Biochemist: This site poses a mixed chemical problem: its helices and loops place greasy leucine, isoleucine and valine side chains among acidic and basic ones. How does an antibody Fv cover such a surface while accommodating the charges? The target is an Inhibitor I9 domain-containing protein from Tremellales, possibly just one domain of it.

The target sequence is: MADKKVIMQFKKSASAEDKARIVDSLKAKGAQIHNDDNINSRIMPFISLTLPVDHYEGLKAECVDGSHSVVENLEEDQEMRIQA

The starting Fv is: VH: DVQLQESGPSLVKPSQTLSLTCSVTGDSVSSGLWSWIRKFPGNRLEYMGYVFPNGNTFYNPSLKSRISITRDTSKNQYYLDLNSVTTEDTATYYCANYLGSYWGQGTLVTVSA VL: DIVLTQSPATLSVTPGNSVSLSCRASQSVFSFFHWYQQKSHESPRLLIKYAKLSVSGIPSRFSGSGSGTDFTLSINSVETEDFGMYFCQQDLGPPGTFGGGTKLEIK

The predicted pose of the binder on its target:
Amino acid sequence: MADKKVIMQFKKSASAEDKARIVDSLKAKGAQIHNDDNINSRIMPFISLTLPVDHYEGLKAECVDGSHSVVENLEEDQEMRIQA
Amino acid sequence: DVQLQESGPSLVKPSQTLSLTCSVTGDSVSSGLWSWIRKFPGNRLEYMGYVFPNGNTFYNPSLKSRISITRDTSKNQYYLDLNSVTTEDTATYYCANYLGSYWGQGTLVTVSA
Amino acid sequence: DIVLTQSPATLSVTPGNSVSLSCRASQSVFSFFHWYQQKSHESPRLLIKYAKLSVSGIPSRFSGSGSGTDFTLSINSVETEDFGMYFCQQDLGPPGTFGGGTKLEIK
């Protein structure tokens, strides 16, 4: 199964509780958190993680809608896309 | 085209182990999350658990002392074992991929003396 | 566990009319939410994923809306093949949980 390494940016308005709920849910579905030092940053809250591709597509769709989303943006980590 | 097929006994006695097989074609049981879901009389669905690509599992806490999900990648099958069944485990059992894009036909398992 | 409450329990409709089915979560599930259909003598099938995303092979008359706690499945111009059970599911938890279902039947 293809996995994607991504940077997940949260909305600045997202509560710490809601961010933790999303992170915990993703871990239960196979996500591996690489860095969460900035999850509560007031300037740009984000985490670095690896996701199964099916869950990446769902999270990306949540970012597009935006209106009730805790996630602001999801970017594939280009430096981790190994070509061989 | 992905297809799933449940197989196993339709009648199990109380206190025994319910054992089911899901045969998968068109995709690999080692790629993605593969699940067991059951439907009780009265249209109540329960997500029982799933197996990860690396072979690890998640089990519904309500079942975790009784449930085991395993797989055989050479046969492209995965399995449900539910221990110590009671009549309350009577249900239609489905195998499915995690999001439910593909479901087996379901197999009714009756637990009765 | 996150409880999903579907309403109405039964919905009678004349083919050609449009309907909406409601599902409410006991706490926010954000967009980790899916709709399934189960016709008589068939297995469930996924209709809408992540609250609003279309699923390949599903007719465009099915659409989803909502996020957080209040979700709606809309069927524009119901066809005779649409009668059956509809279930919502959240997958934010673990465990994922299902609603009790809405039966769509001919009026």

Structural biologist: Every structure and every shift in binding discussed here is a computational prediction, unconfirmed by measurement. Numbering runs sequentially along each chain; antibody residues carry VH or VL, and all others belong to the target. Each variant is compared with the baseline, the best design so far.

Biochemist: What does VL Phe30Ser do? The original ring rests against target Asp18, Ile22 and Val70.

Structural biologist: It is predicted to weaken binding greatly, and no reliable arrangement of the complex emerges. Serine is probably too small and polar to cover the hydrophobic patch formed by Ile22 and Val70.

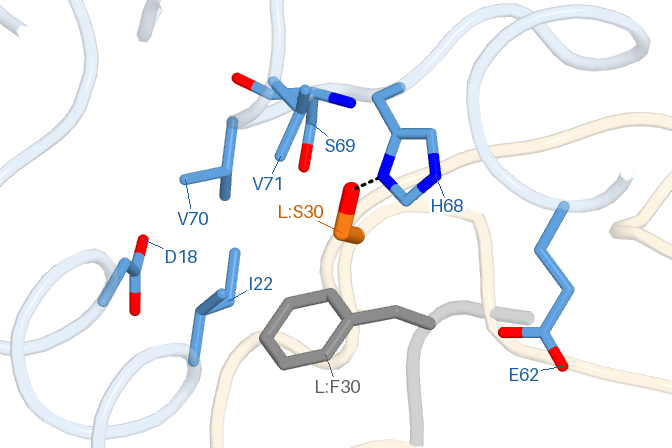
VL Phe30Ser near target Asp18, Ile22 and Val70, with the old side chain gray, the new one orange and target residues blue. Here and below, any dashes link polar atoms that lie close in one sampled model; a bond that most other predictions lack is treated as absent in the text.

Biochemist: What about VH Phe52Gln with VL Asp91Gln? The phenylalanine lies against Lys29 and Gly30, while the aspartate holds Lys29 through a salt bridge and a backbone hydrogen bond.

Structural biologist: The predicted effect is strongly negative, leaving the new contacts uncertain. Losing either the nonpolar cover or the countercharge around Lys29 could be responsible, and this pair cannot separate them.

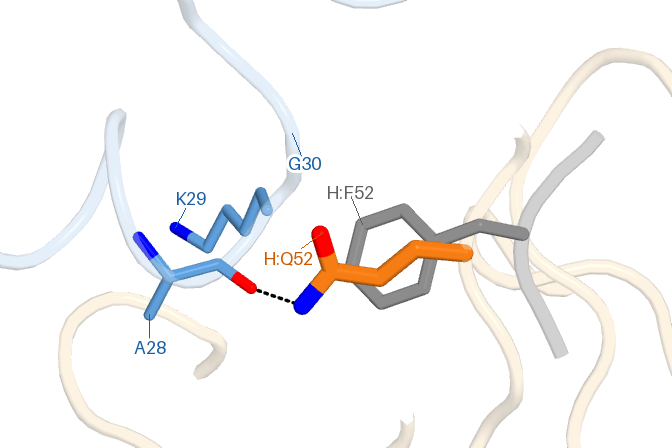
VH Phe52Gln beside target Ala28, Lys29 and Gly30.

Biochemist: Suppose VL Phe30Leu, at the Ile22 and Val70 patch, comes with VL Pro94Phe, where the proline touches Ala28.

Structural biologist: Together they are predicted to destabilize the complex severely. No dependable binding geometry remains. Leucine may cover the patch less fully, or a bulky ring in place of proline may disturb its loop.

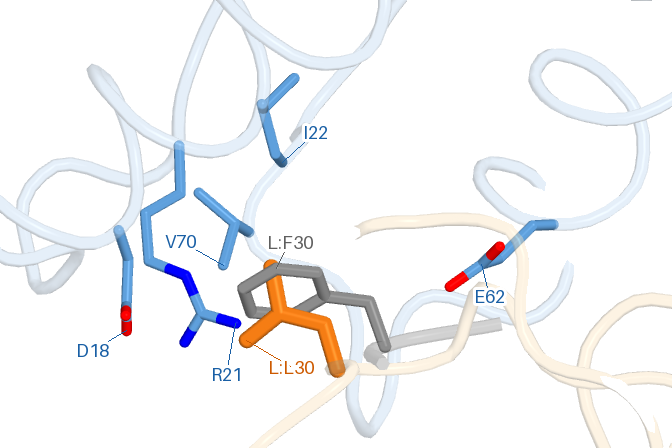
VL Phe30Leu with target Asp18, Ile22 and Val70.

Biochemist: VL Phe32 sits against Leu26 and Leu59. How does VL Phe32Glu fare?

Structural biologist: It is predicted to diminish binding. The glutamate forms a salt bridge with Lys29 and a hydrogen bond to His68, but lies close to negatively charged Glu62. Elsewhere some contacts appear, while VH Tyr50 loses its hydrogen bond to the Ala28 backbone. Repulsion and lost hydrophobic contact probably outweigh the gains.

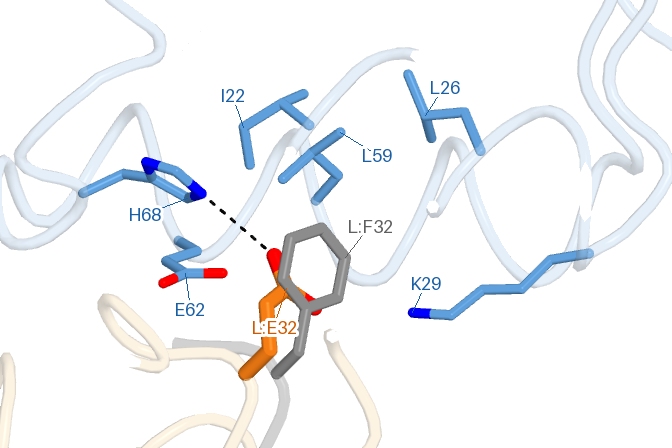
VL Phe32Glu among target Leu26, Lys29, Leu59, Glu62 and His68.

Biochemist: And VL Asp91Trp, replacing the aspartate paired with Lys29?

Structural biologist: The predicted effect is negative. Tryptophan keeps the backbone hydrogen bond and leans against Lys29, and VH Tyr98 gains a hydrogen bond to His55, but the salt bridge is gone. Added contact seems a poor substitute for a complementary charge.

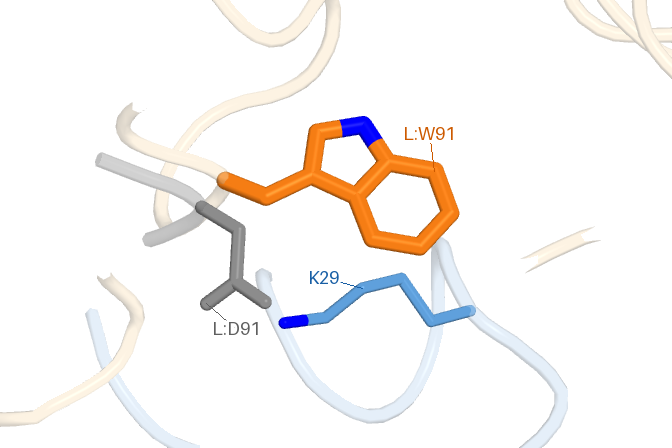
VL Asp91Trp next to target Lys29.

Biochemist: VL Tyr50 lies over Gly58. What happens with VL Tyr50Asp?

Structural biologist: That replacement is predicted to be harmful. Aspartate only grazes Gly58 and Glu62. Glycine leaves an open stretch of helix that a broad ring can cover, whereas a short acid probably fits poorly and brings its charge toward an acidic neighbor.

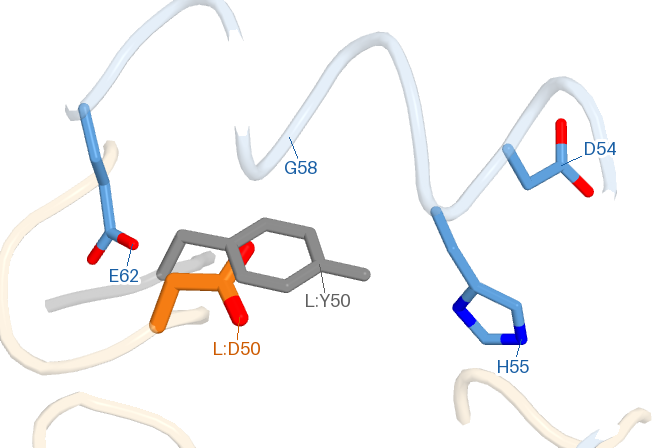
VL Tyr50Asp with target Asp54, His55, Gly58 and Glu62.

Biochemist: What of VL Gln27Glu? The glutamine rests on Arg21 and hydrogen-bonds to it.

Structural biologist: Predicted binding is essentially unchanged, so the starting design remains the baseline. Glutamate makes a salt bridge with Arg21, but this may simply exchange one polar interaction for another of similar worth.

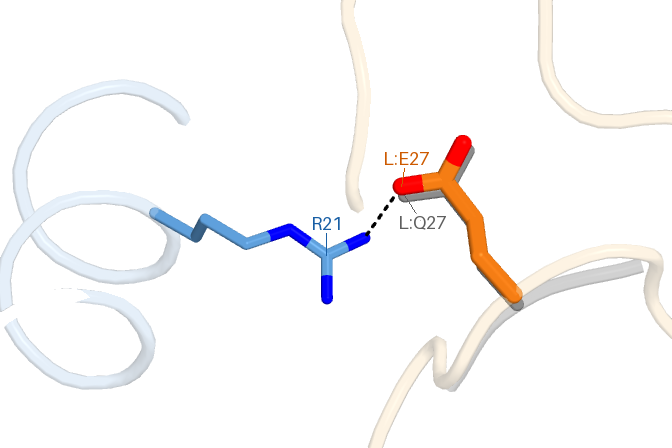
VL Gln27Glu beside target Arg21.

Biochemist: Its neighbor, VL Ser28, hydrogen-bonds to Arg21 through its backbone. What does VL Ser28Thr do?

Structural biologist: It is predicted to be harmless, without being helpful. Threonine keeps the same bond, presumably because a main-chain interaction depends little on an extra side-chain methyl group.

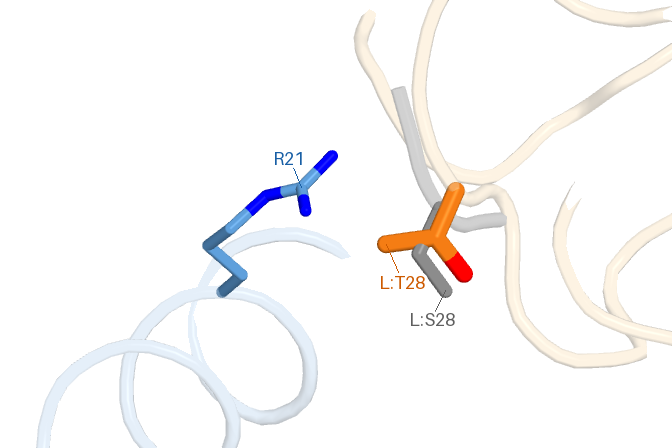
VL Ser28Thr near target Arg21.

Biochemist: Consider VL Lys52Arg with VL Leu92Tyr. The lysine forms a salt bridge with Asp65, and the leucine contacts Ser25, also bonding to it through the backbone.

Structural biologist: This variant is predicted to weaken binding sharply, and the Fv cannot be placed with confidence. Both side chains grow, so crowding is plausible, but neither replacement can be singled out.

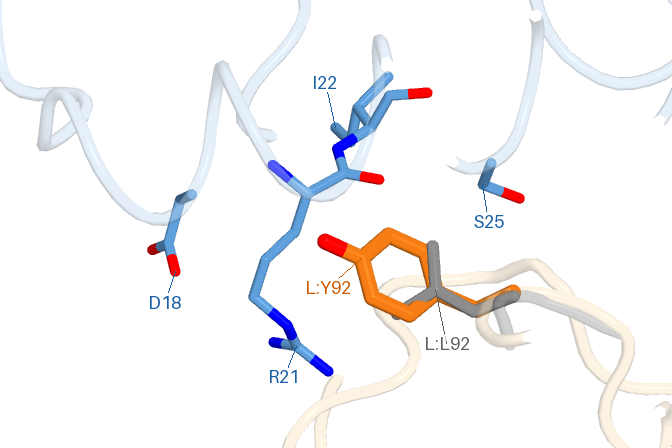
VL Leu92Tyr, laid onto the earlier design's pose, with target Asp18, Arg21, Ile22 and Ser25.

Biochemist: How about VH Phe52Gly with VL Phe30Gly? The first ring covers Lys29 and Gly30, the second Asp18, Ile22 and Val70.

Structural biologist: A large loss of binding is predicted, with no trustworthy structure to inspect. Glycine removes both nonpolar surfaces and may loosen both loops, though each position's share is unknown.

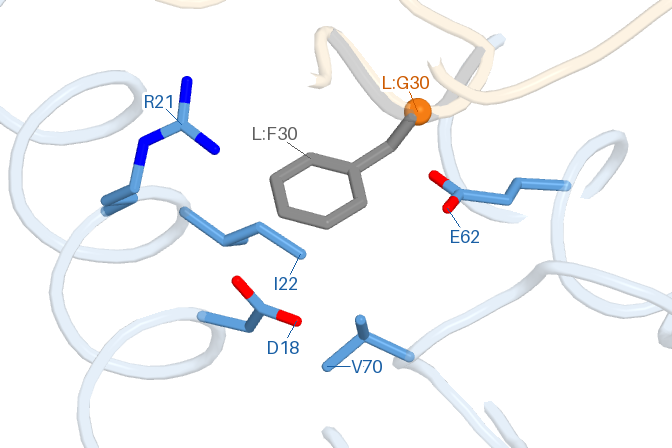
VL Phe30Gly, superimposed on the earlier design's pose, with target Asp18, Ile22 and Val70.

Biochemist: What if the aspartate partnering Lys29 becomes lysine, in VL Asp91Lys?

Structural biologist: That is predicted to destabilize the complex greatly. Its contacts cannot be assigned, but a positive charge facing Lys29 would likely turn attraction into repulsion. This fits the smaller penalty for uncharged tryptophan.

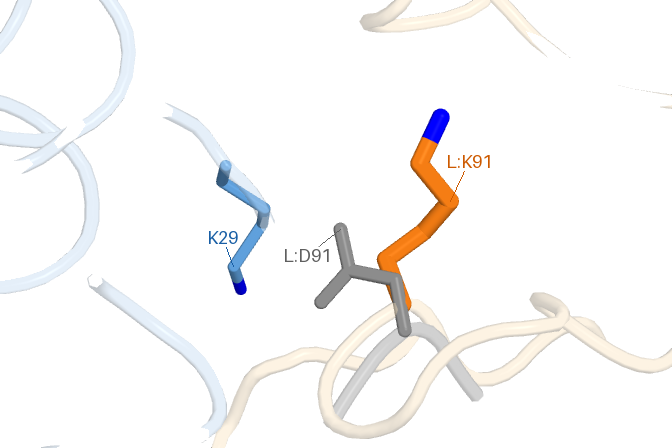
VL Asp91Lys, placed in the earlier design's pose, beside target Lys29.

Biochemist: Another variant combines VH Gly32Arg, where glycine just brushes Met1, with VL Ser28Thr at the backbone contact to Arg21. What follows?

Structural biologist: The predicted effect is neutral, and neither replacement is kept. The arginine forms a salt bridge with Asp54, VH Pro53 reaches Ala2, and the threonine preserves its bond. An exposed salt bridge may earn little because water already satisfies both charges.

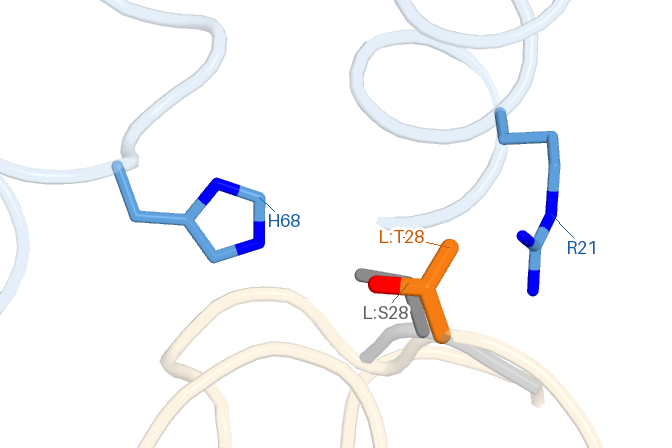
VL Ser28Thr with target Arg21 and His68.

Biochemist: VH Ser30 also has only a glancing contact with Met1. And VH Ser30Thr?

Structural biologist: It leaves predicted binding about where it is. Threonine makes no persistent contact with the target, suggesting that this position is peripheral.

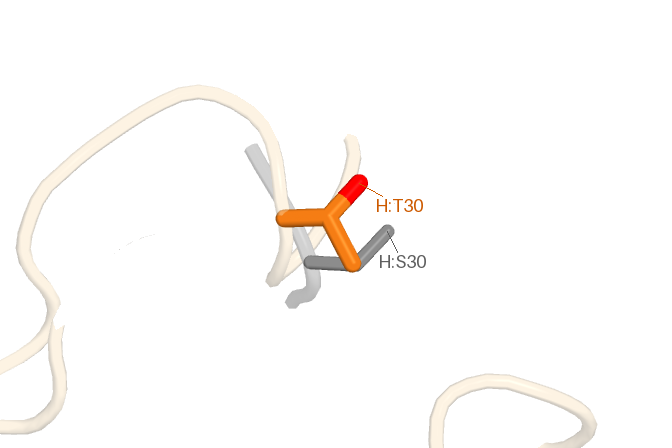
VH Ser30Thr, with no target residue close enough to be drawn.

Biochemist: VL Gly93 hardly reaches Ser25. What does VL Gly93Asp do?

Structural biologist: It is predicted to strengthen binding, and this variant becomes the baseline. The aspartate itself only skims Arg21. VH Phe58 gains contact with Ala28 and VL Pro94 with Lys29, while VH Phe52 leaves Lys29 and VL Leu92 no longer nestles against Ser25. Attraction to Arg21 or a resettled loop might contribute, but the contacts offer no clear explanation.

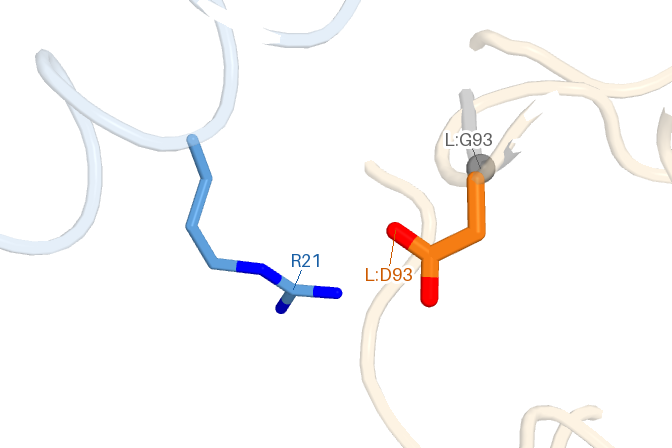
VL Gly93Asp near target Arg21.

Biochemist: On that baseline, what does VL Phe30Leu do alone, where the ring meets Asp18, Ile22 and Val70?

Structural biologist: It is predicted to diminish binding, so phenylalanine stays. Leucine still touches Ile22 and Val70 but loses Asp18, and contacts gained elsewhere apparently do not compensate. Taken with the serine variant, this suggests that the patch needs breadth as well as hydrophobicity.

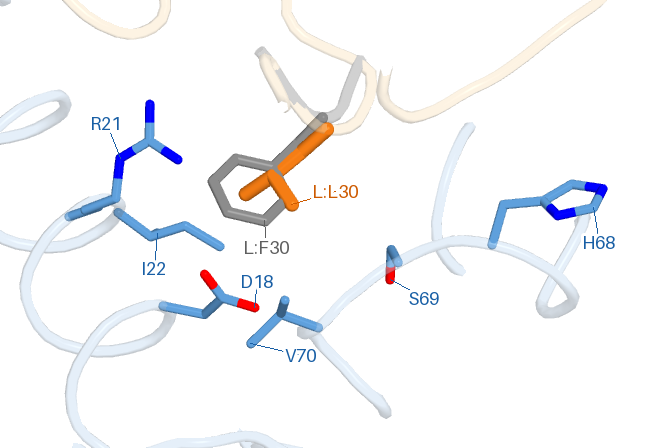
VL Phe30Leu among target Asp18, Ile22, His68 and Val70.

Biochemist: What about VH Leu33Asn with VH Phe52Leu? In this baseline, the leucine contacts Lys29, and the phenylalanine contacts Ala28 and Gly30.

Structural biologist: The pair is predicted to boost binding, and both replacements join the baseline. VH Asn33 scarcely meets Lys29, while VH Leu52 settles against Lys29 and Gly30. VL Asp91 adds close contact with Lys29 but loses a backbone hydrogen bond to Ser25, and VL Tyr50 takes over from VH Tyr98 against His55. The fit around Lys29 may improve, though neither replacement earns the credit alone.

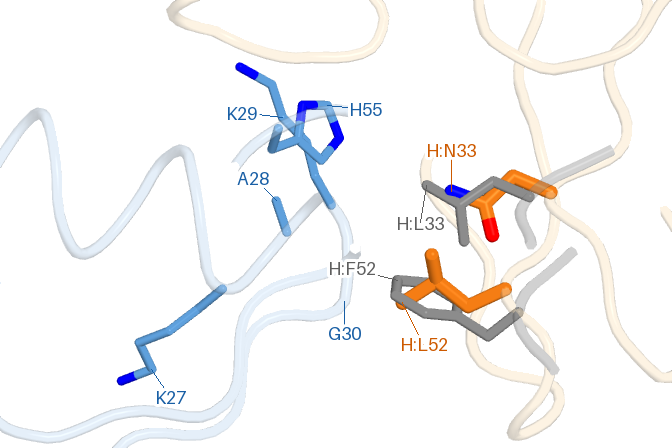
VH Phe52Leu and VH Leu33Asn with target Ala28, Lys29, Gly30 and His55.

Biochemist: VL Ala51 has no lasting contact with the target. How does VL Ala51Val fare?

Structural biologist: The predicted effect is positive, and valine is carried forward. It reaches Glu62, while VH Tyr98 regains His55, VL Ser31 hydrogen-bonds to His68, and VL Phe32 touches Ser25. The slightly larger side chain probably fills space along the glutamate's carbon chain and may steady neighboring loops.

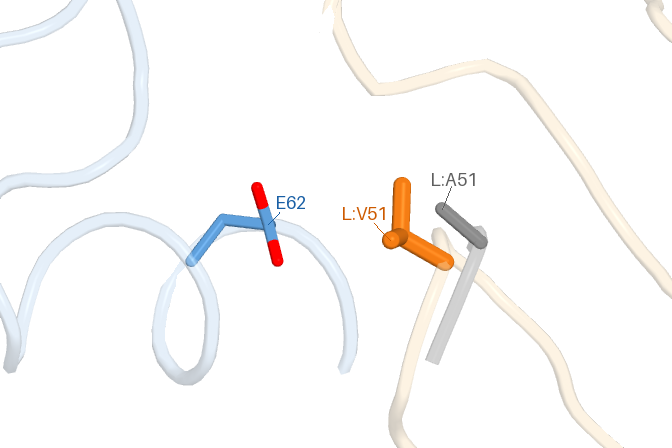
VL Ala51Val beside target Glu62.

Biochemist: VL Ser31 now touches Glu62 and bonds to His68. What happens with VL Ser31Ala?

Structural biologist: It is predicted to make little difference, so the baseline stands. Alanine keeps the Glu62 contact, and the backbone of VL Phe30 picks up a hydrogen bond to His68, perhaps offsetting the missing hydroxyl.

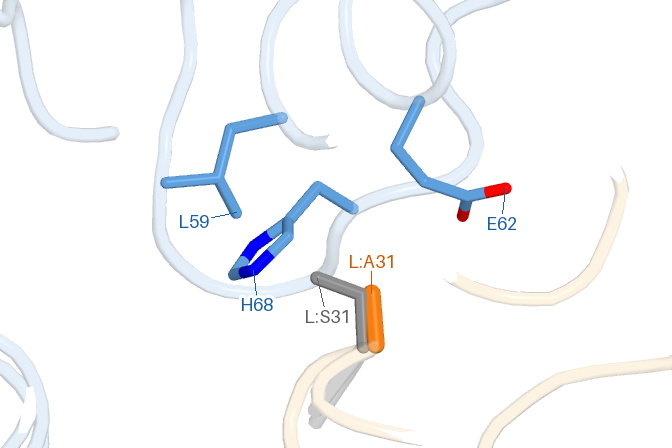
VL Ser31Ala with target Leu59, Glu62 and His68.

Biochemist: Which design is best overall?

Structural biologist: The one carrying VH Leu33Asn, VH Phe52Leu, VL Ala51Val and VL Gly93Asp. It is predicted to bind far better than the start, and its interface is modelled with confidence.

Its sequence is: VH: DVQLQESGPSLVKPSQTLSLTCSVTGDSVSSGNWSWIRKFPGNRLEYMGYVLPNGNTFYNPSLKSRISITRDTSKNQYYLDLNSVTTEDTATYYCANYLGSYWGQGTLVTVSA VL: DIVLTQSPATLSVTPGNSVSLSCRASQSVFSFFHWYQQKSHESPRLLIKYVKLSVSGIPSRFSGSGSGTDFTLSINSVETEDFGMYFCQQDLDPPGTFGGGTKLEIK

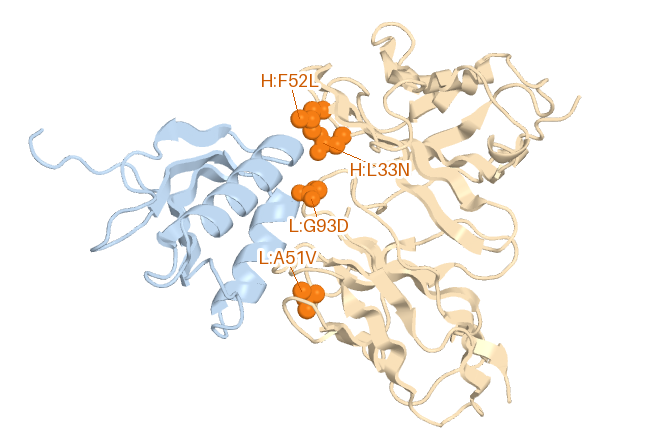
The whole final complex, with the target pale blue, the binder pale orange and side chains that differ from the start as orange spheres.

Biochemist: So what does this target want from a binder?

Structural biologist: The predictions favor broad aromatic side chains on its helical face: VL Phe30 over Ile22 and Val70, VL Phe32 against Leu26, and VL Tyr50 across Gly58. They also favor an acid at VL position 91 to pair with Lys29, surrounded by VH Leu52, VH Tyr98 and VL Pro94.

Around that core, they favor a compact hydrophobic residue at VL position 51, the VH Asn33 and VH Leu52 combination, and aspartate at VL position 93, which forms a salt bridge with Arg21 in the final model. Conservative replacements at VL positions 27, 28 and 31 and VH position 30 appear harmless.

They argue against shrinking the VL aromatics, putting acids in place of the rings near Glu62, and removing or reversing the charge facing Lys29. A new salt bridge alone is no assurance of stronger predicted binding, especially when it costs hydrophobic contact.